User: The target is a bacterial nucleotidyltransferase substrate binding protein-like protein: MPERDEANLLALLDAARRIRRYVSEVSSADEFGSNELVFDATLMNLVVVGEMVSRLTPELRTQHPEIDWQRVKDMRNLIAHDYLGIDAEEVWQICQSDVPLLEAQLEAILRQVQAHKQ

The starting antibody Fv, numbered sequentially along each chain, is: VH: QVQLPESGPRLVKPSETLSLTCSVSGESLSNSDYAWTWIRQHPGKGLEWIGNIYSKGRTDYSPSLKTRLTISIDTSKNQFYLRLNSATAADTAVYYCARLPVKLFPRTTVFLGMDVWGQGTTVTVSS VL: DIVMTQSPLSLPVTPGEPASISCRSSQSSLFLFKSIPVDWYLQKPGQSPQLLIYLTSFRASGVPDRFSGSGSGTYFTLKISRVEAEDVGVYYCMQAKNNVFTFGQGTKVEIK

Advisor: All structures and binding outcomes here are computed predictions, not measurements.

User: What does VL L30I do?

Advisor: It gives a poorer predicted binder, so the start remains the incumbent. Either side chain only grazes target D98 and L101, but nearby VL L32 loses its contact with target I94. Branching closer to the backbone may disturb this CDR-L1 loop.

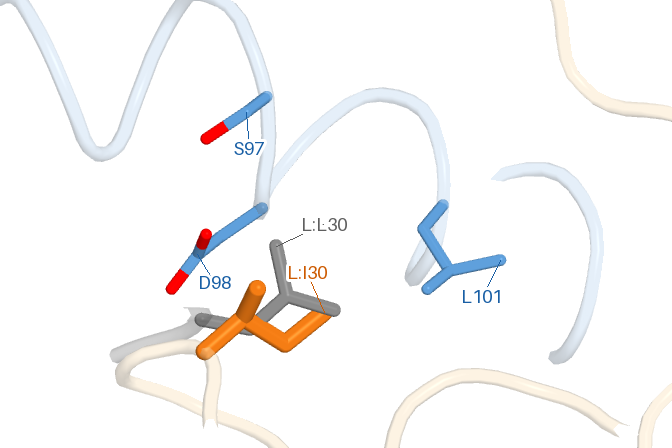
VL L30I near target S97, D98 and L101, with the old side chain gray, the new orange and the target blue. The close-ups each come from a single predicted structure, whose polar contacts are dashed; only those that persist from model to model count as bonds in the text.

User: And VL F31E?

Advisor: This variant is inferior by the score. The ring lies against target R71, E90 and I94. Glutamate gives up that packing and brings a negative charge near target D98, which probably repels it.

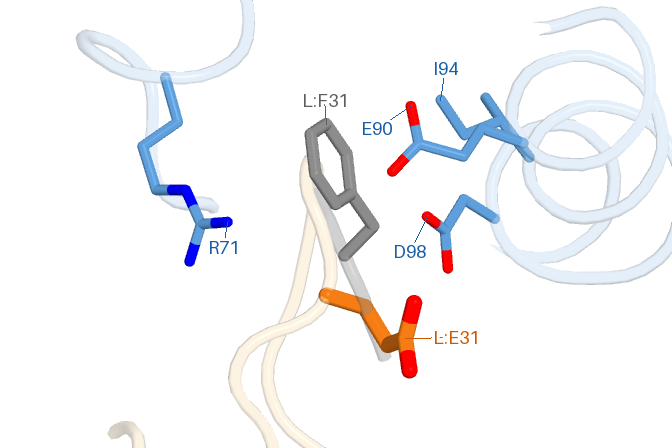
VL F31E with target R71, E90, I94 and D98.

User: What about the framework mutation VL Y54Q?

Advisor: Predicted binding is about the same, and the incumbent stays. Tyrosine only brushes target A108 and glutamine makes no lasting contact, so there seems little to lose.

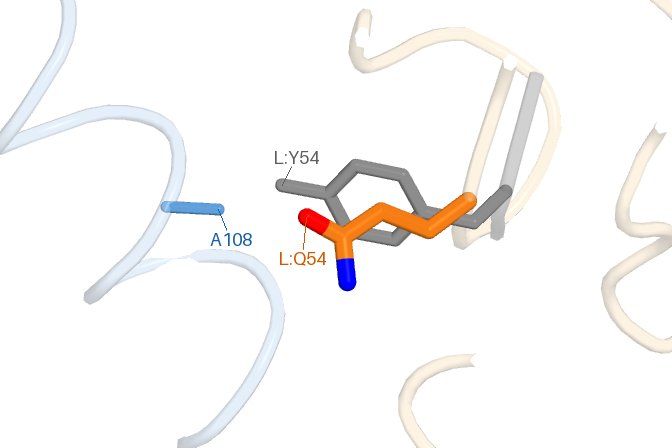
VL Y54Q beside target A108.

User: How does VL L32F fare?

Advisor: It is a better predicted binder and becomes the incumbent. Phenylalanine keeps leucine's backbone hydrogen bonds to target D68 and D98 and its packing against V72, M75, I94 and D98, while also reaching R71 and L102. The ring probably fills this largely hydrophobic pocket more completely.

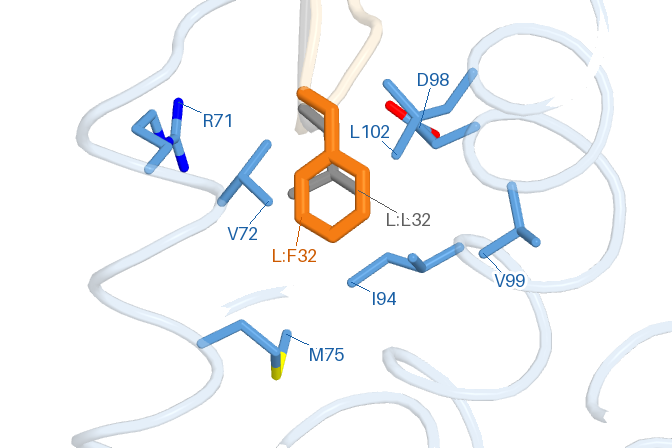
VL L32F among target R71, V72, M75, I94 and L102.

User: What happens with VL F33T/S57L/F58V?

Advisor: It is far inferior by the score, with no reliably modelled complex. In the incumbent, VL F33 meets target I67, L101 and L102, VL S57 hydrogen-bonds to target H64 and E66, and VL F58 covers target A108 and I109. Shrinking both rings and removing the serine hydroxyl could all contribute.

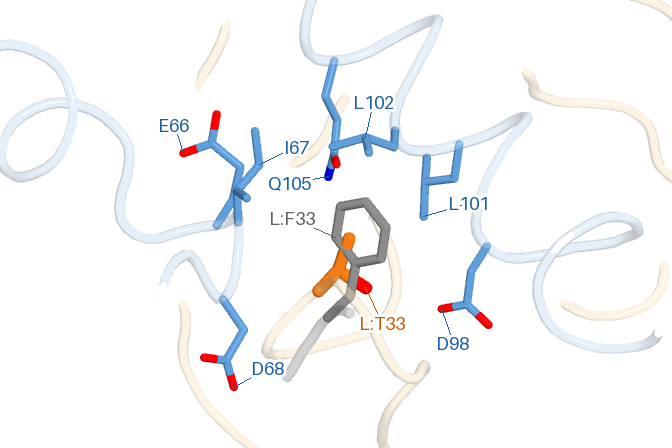
VL F33T with target I67, D98, L101, L102 and Q105.

User: And VH K103N, in CDR-H3?

Advisor: It is level by the score and is not kept. Lysine forms salt bridges with target E103 and E107, whereas asparagine just skims A104 and E107. Lysine also sits near target R20, so repulsion may offset those bridges.

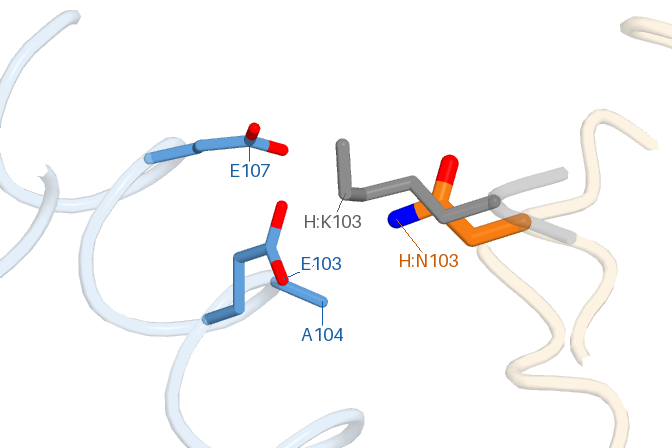
VH K103N beside target E103, A104 and E107.

User: What about VH F105M with VL F32R/Y54L?

Advisor: This is a much poorer predicted binder, and its placement is uncertain. The incumbent's VH F105 rests on target R20, P100 and E103, while VL Y54 is peripheral. Putting a charge in the pocket of VL F32 is a plausible cause, though this variant cannot separate the mutations.

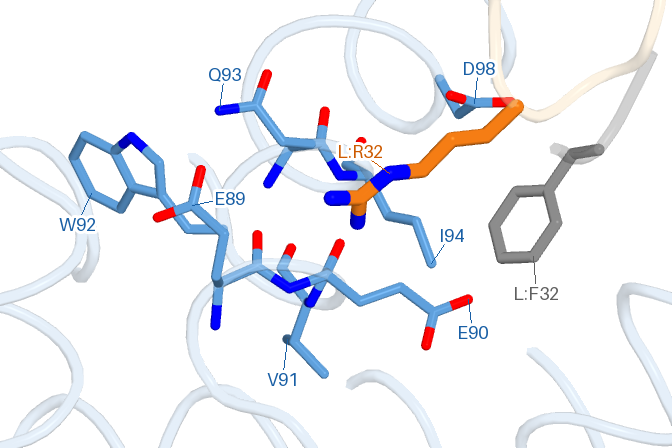
VL F32R, overlaid on the earlier pose, near target E90, I94 and D98.

User: What does VL F32Y do?

Advisor: It is far inferior by the score. Tyrosine still touches target R71 and I94 but loses V72, M75 and L102, and the backbone bond to target D68 passes to VL F33. The pocket seems to reject the hydroxyl, displacing the loop.

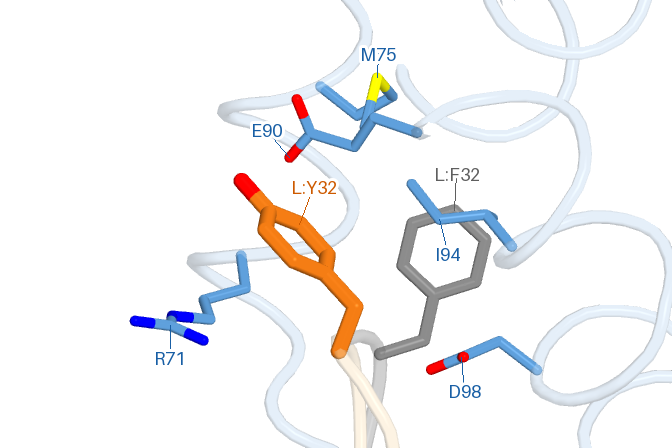
VL F32Y near target R71, M75 and I94, with the old binder overlaid on the new pose.

User: And VL F32K?

Advisor: It is a far poorer predicted binder. No dependable structure emerges, but trading the ring for a charged group among target V72, M75 and I94 is probably costly.

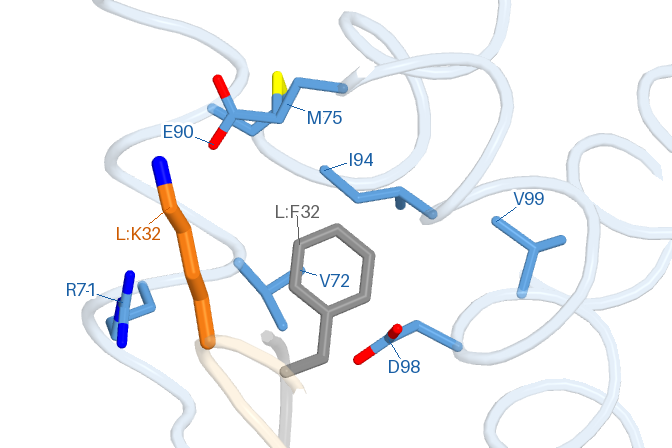
VL F32K, overlaid on the earlier pose, among target V72, M75, I94 and D98.

User: How about VH R107H?

Advisor: Predicted binding hardly changes, so arginine stays. Histidine keeps the contact with target Q96 and loses W92, suggesting that the latter adds little.

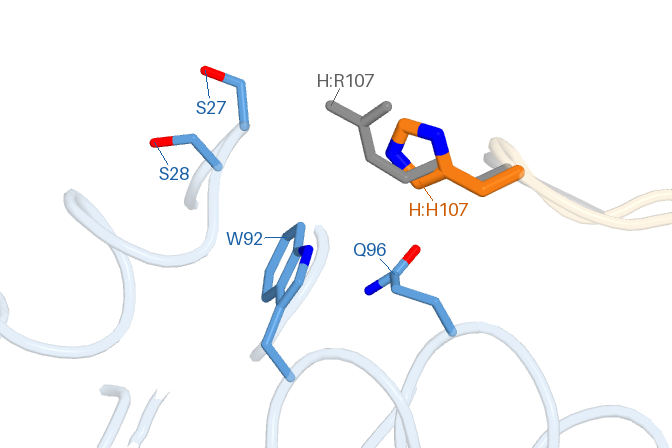
VH R107H with target S27, W92 and Q96.

User: And VH R107Y with VL L30D/F31L?

Advisor: The combination is inferior by the score. VH Y107 retains target W92 and Q96, but VL D30 loses touch with target D98, and VL L31 exchanges target R71, M75 and I94 for S97 and D98. VL F32 also leaves target V72, hinting that the cost lies in CDR-L1.

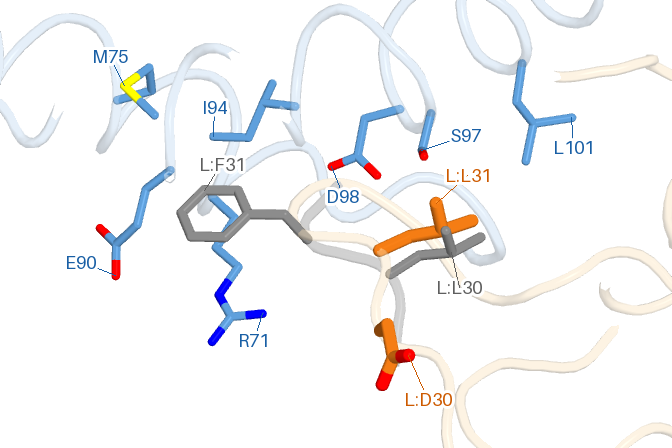
VL L30D/F31L near target R71, M75, I94, S97 and D98.

User: What does VL L55F do, in CDR-L2?

Advisor: It is superior by the score and joins VL L32F in the incumbent. Leucine contacts only target Q105, while the ring extends along the helix to L101 and A104. That added nonpolar contact may outweigh the lost hydrogen bond between VL S57 and target H64.

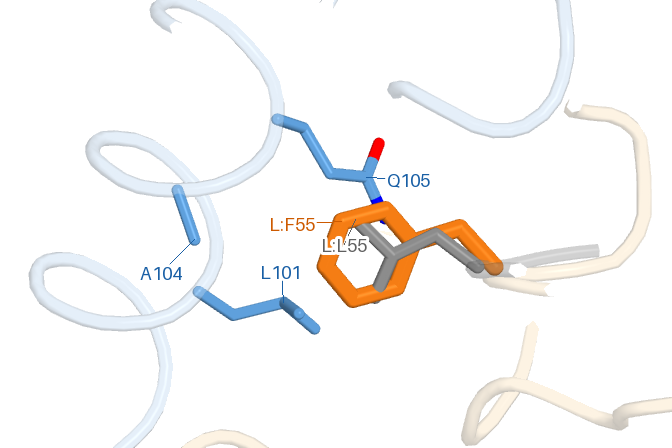
VL L55F against target L101, A104 and Q105.

User: What about VL F32L/F55L/F58N?

Advisor: It is a comparable predicted binder, and the incumbent stands. VL L32 loses target I94 and L102, and VL L55 loses target L101. VL N58 covers less than the ring but hydrogen-bonds to target Q105. Since undoing two favorable mutations costs little here, asparagine may compensate.

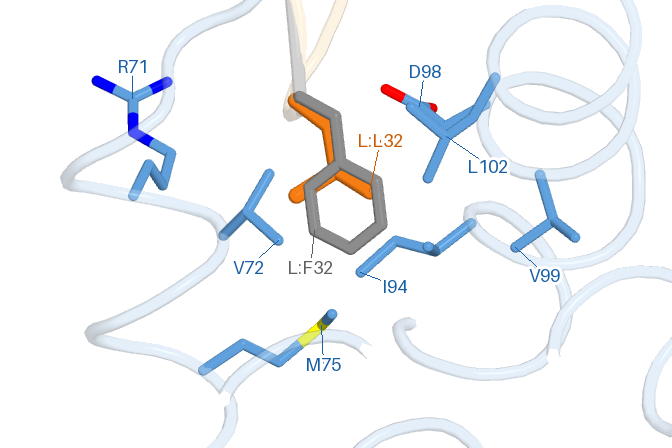
VL F32L among target V72, M75, I94 and L102.

User: And VL K34G/F55L/F58I?

Advisor: This variant is a better predicted binder and takes over as incumbent. VL G34 gives up lysine's hydrogen bonds to target P65 and E66, VL L55 again touches only target Q105, and VL I58 leaves target H64 and Q105 to lie on A108, I109 and Q112.

CDR-L1 also slips by one residue, so VL F33 now occupies the pocket at target V72, M75 and I94, with VL F32 alongside. Glycine's flexibility may ease this, but no mutation is isolated, and similar shifts accompany some poorer variants.

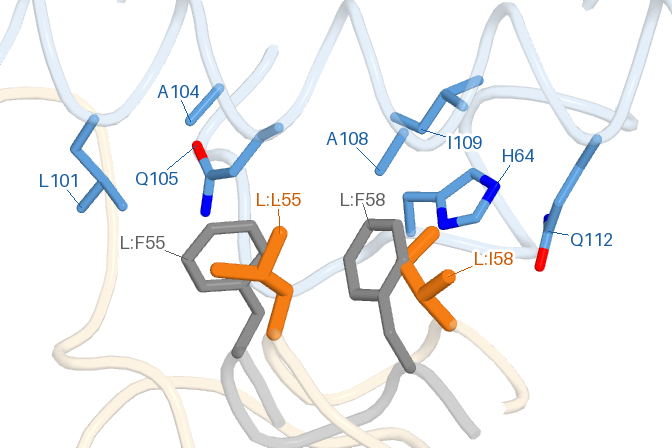
VL F55L/F58I along target Q105, A108, I109 and Q112.

User: What happens with VH V110T and VL F33I/P37Y?

Advisor: The result is far inferior by the score, without a trustworthy bound structure. In the incumbent, VH V110 and VL P37 both touch target L101, and VL F33 fills the pocket. Added polarity, added bulk or the lost ring could each be responsible.

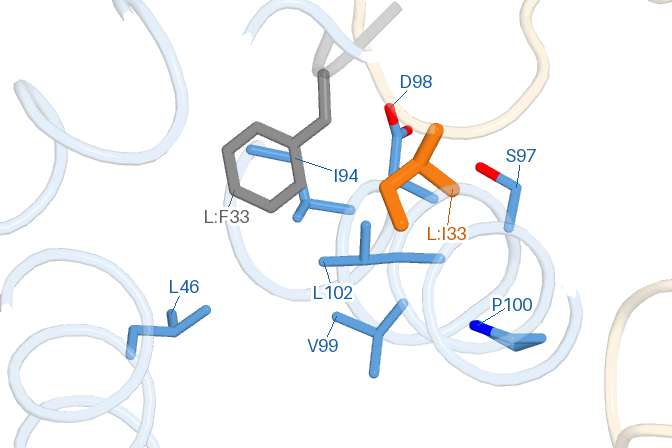
VL F33I, overlaid on the earlier pose, near target I94, D98 and L102.

User: And VL F33I alone?

Advisor: It is a much poorer predicted binder. Isoleucine keeps the backbone bonds and the contacts with target V72 and D98, but misses R71, M75 and I94. The pocket apparently needs the ring's reach, so this mutation could suffice to explain the previous result.

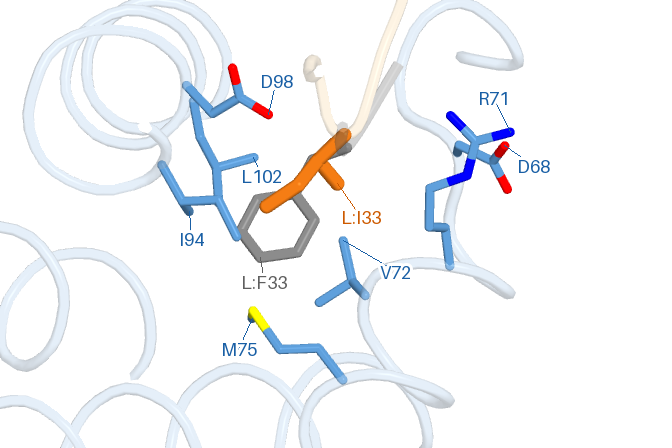
VL F33I among target R71, V72, M75, I94 and D98.

User: How does VL S57H fare?

Advisor: By the score, it is far inferior. Serine hydrogen-bonds to target H64 and E66, while histidine keeps only the E66 bond and presses against P65 and E66. Backbone bonds from VL R59 to target Q112 and VL G71 to target E66 also vanish, suggesting that the bulkier residue pushes the surfaces apart.

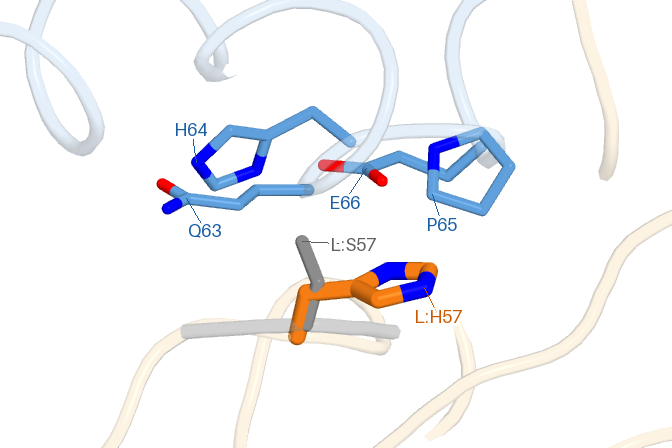
VL S57H beside target H64, P65 and E66.

User: Which design is best overall?

Advisor: VL L32F/K34G/F58I, with VH unchanged, is a far better predicted binder than the start and has a confidently modelled interface: VH: QVQLPESGPRLVKPSETLSLTCSVSGESLSNSDYAWTWIRQHPGKGLEWIGNIYSKGRTDYSPSLKTRLTISIDTSKNQFYLRLNSATAADTAVYYCARLPVKLFPRTTVFLGMDVWGQGTTVTVSS VL: DIVMTQSPLSLPVTPGEPASISCRSSQSSLFFFGSIPVDWYLQKPGQSPQLLIYLTSIRASGVPDRFSGSGSGTYFTLKISRVEAEDVGVYYCMQAKNNVFTFGQGTKVEIK

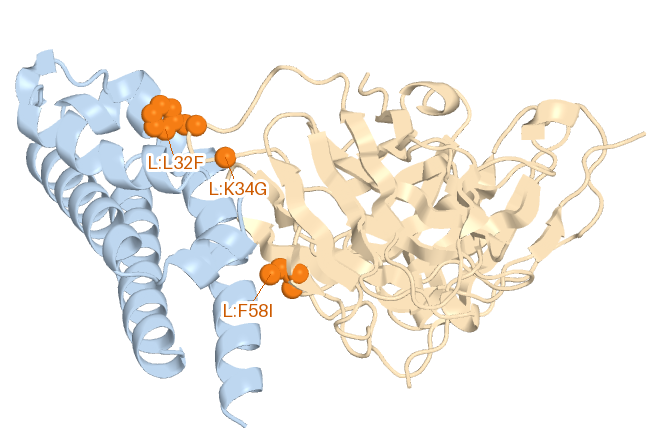
The final complex, with the target pale blue, the binder pale orange and side chains that differ from the start as orange spheres.

User: What does this target want from a binder?

Advisor: The predictions favor phenylalanine at VL 32 and 33, covering target R71, V72, M75 and I94, with the loop backbone bonded to target D68 and D98. They also favor keeping VL L30 and F31, and the small, polar VL S57 beside target H64 and E66. Glycine at VL 34 and isoleucine at VL 58 are supported only in combination. CDR-H3 covers target P100 to A104 through VH F105, T108 and V110, while VH 103 and 107 tolerate the single mutations tried.

The changes to avoid are a charge or hydroxyl at VL 32, a smaller side chain at VL 33, an acid at VL 31 near target D98, and bulk at VL 57.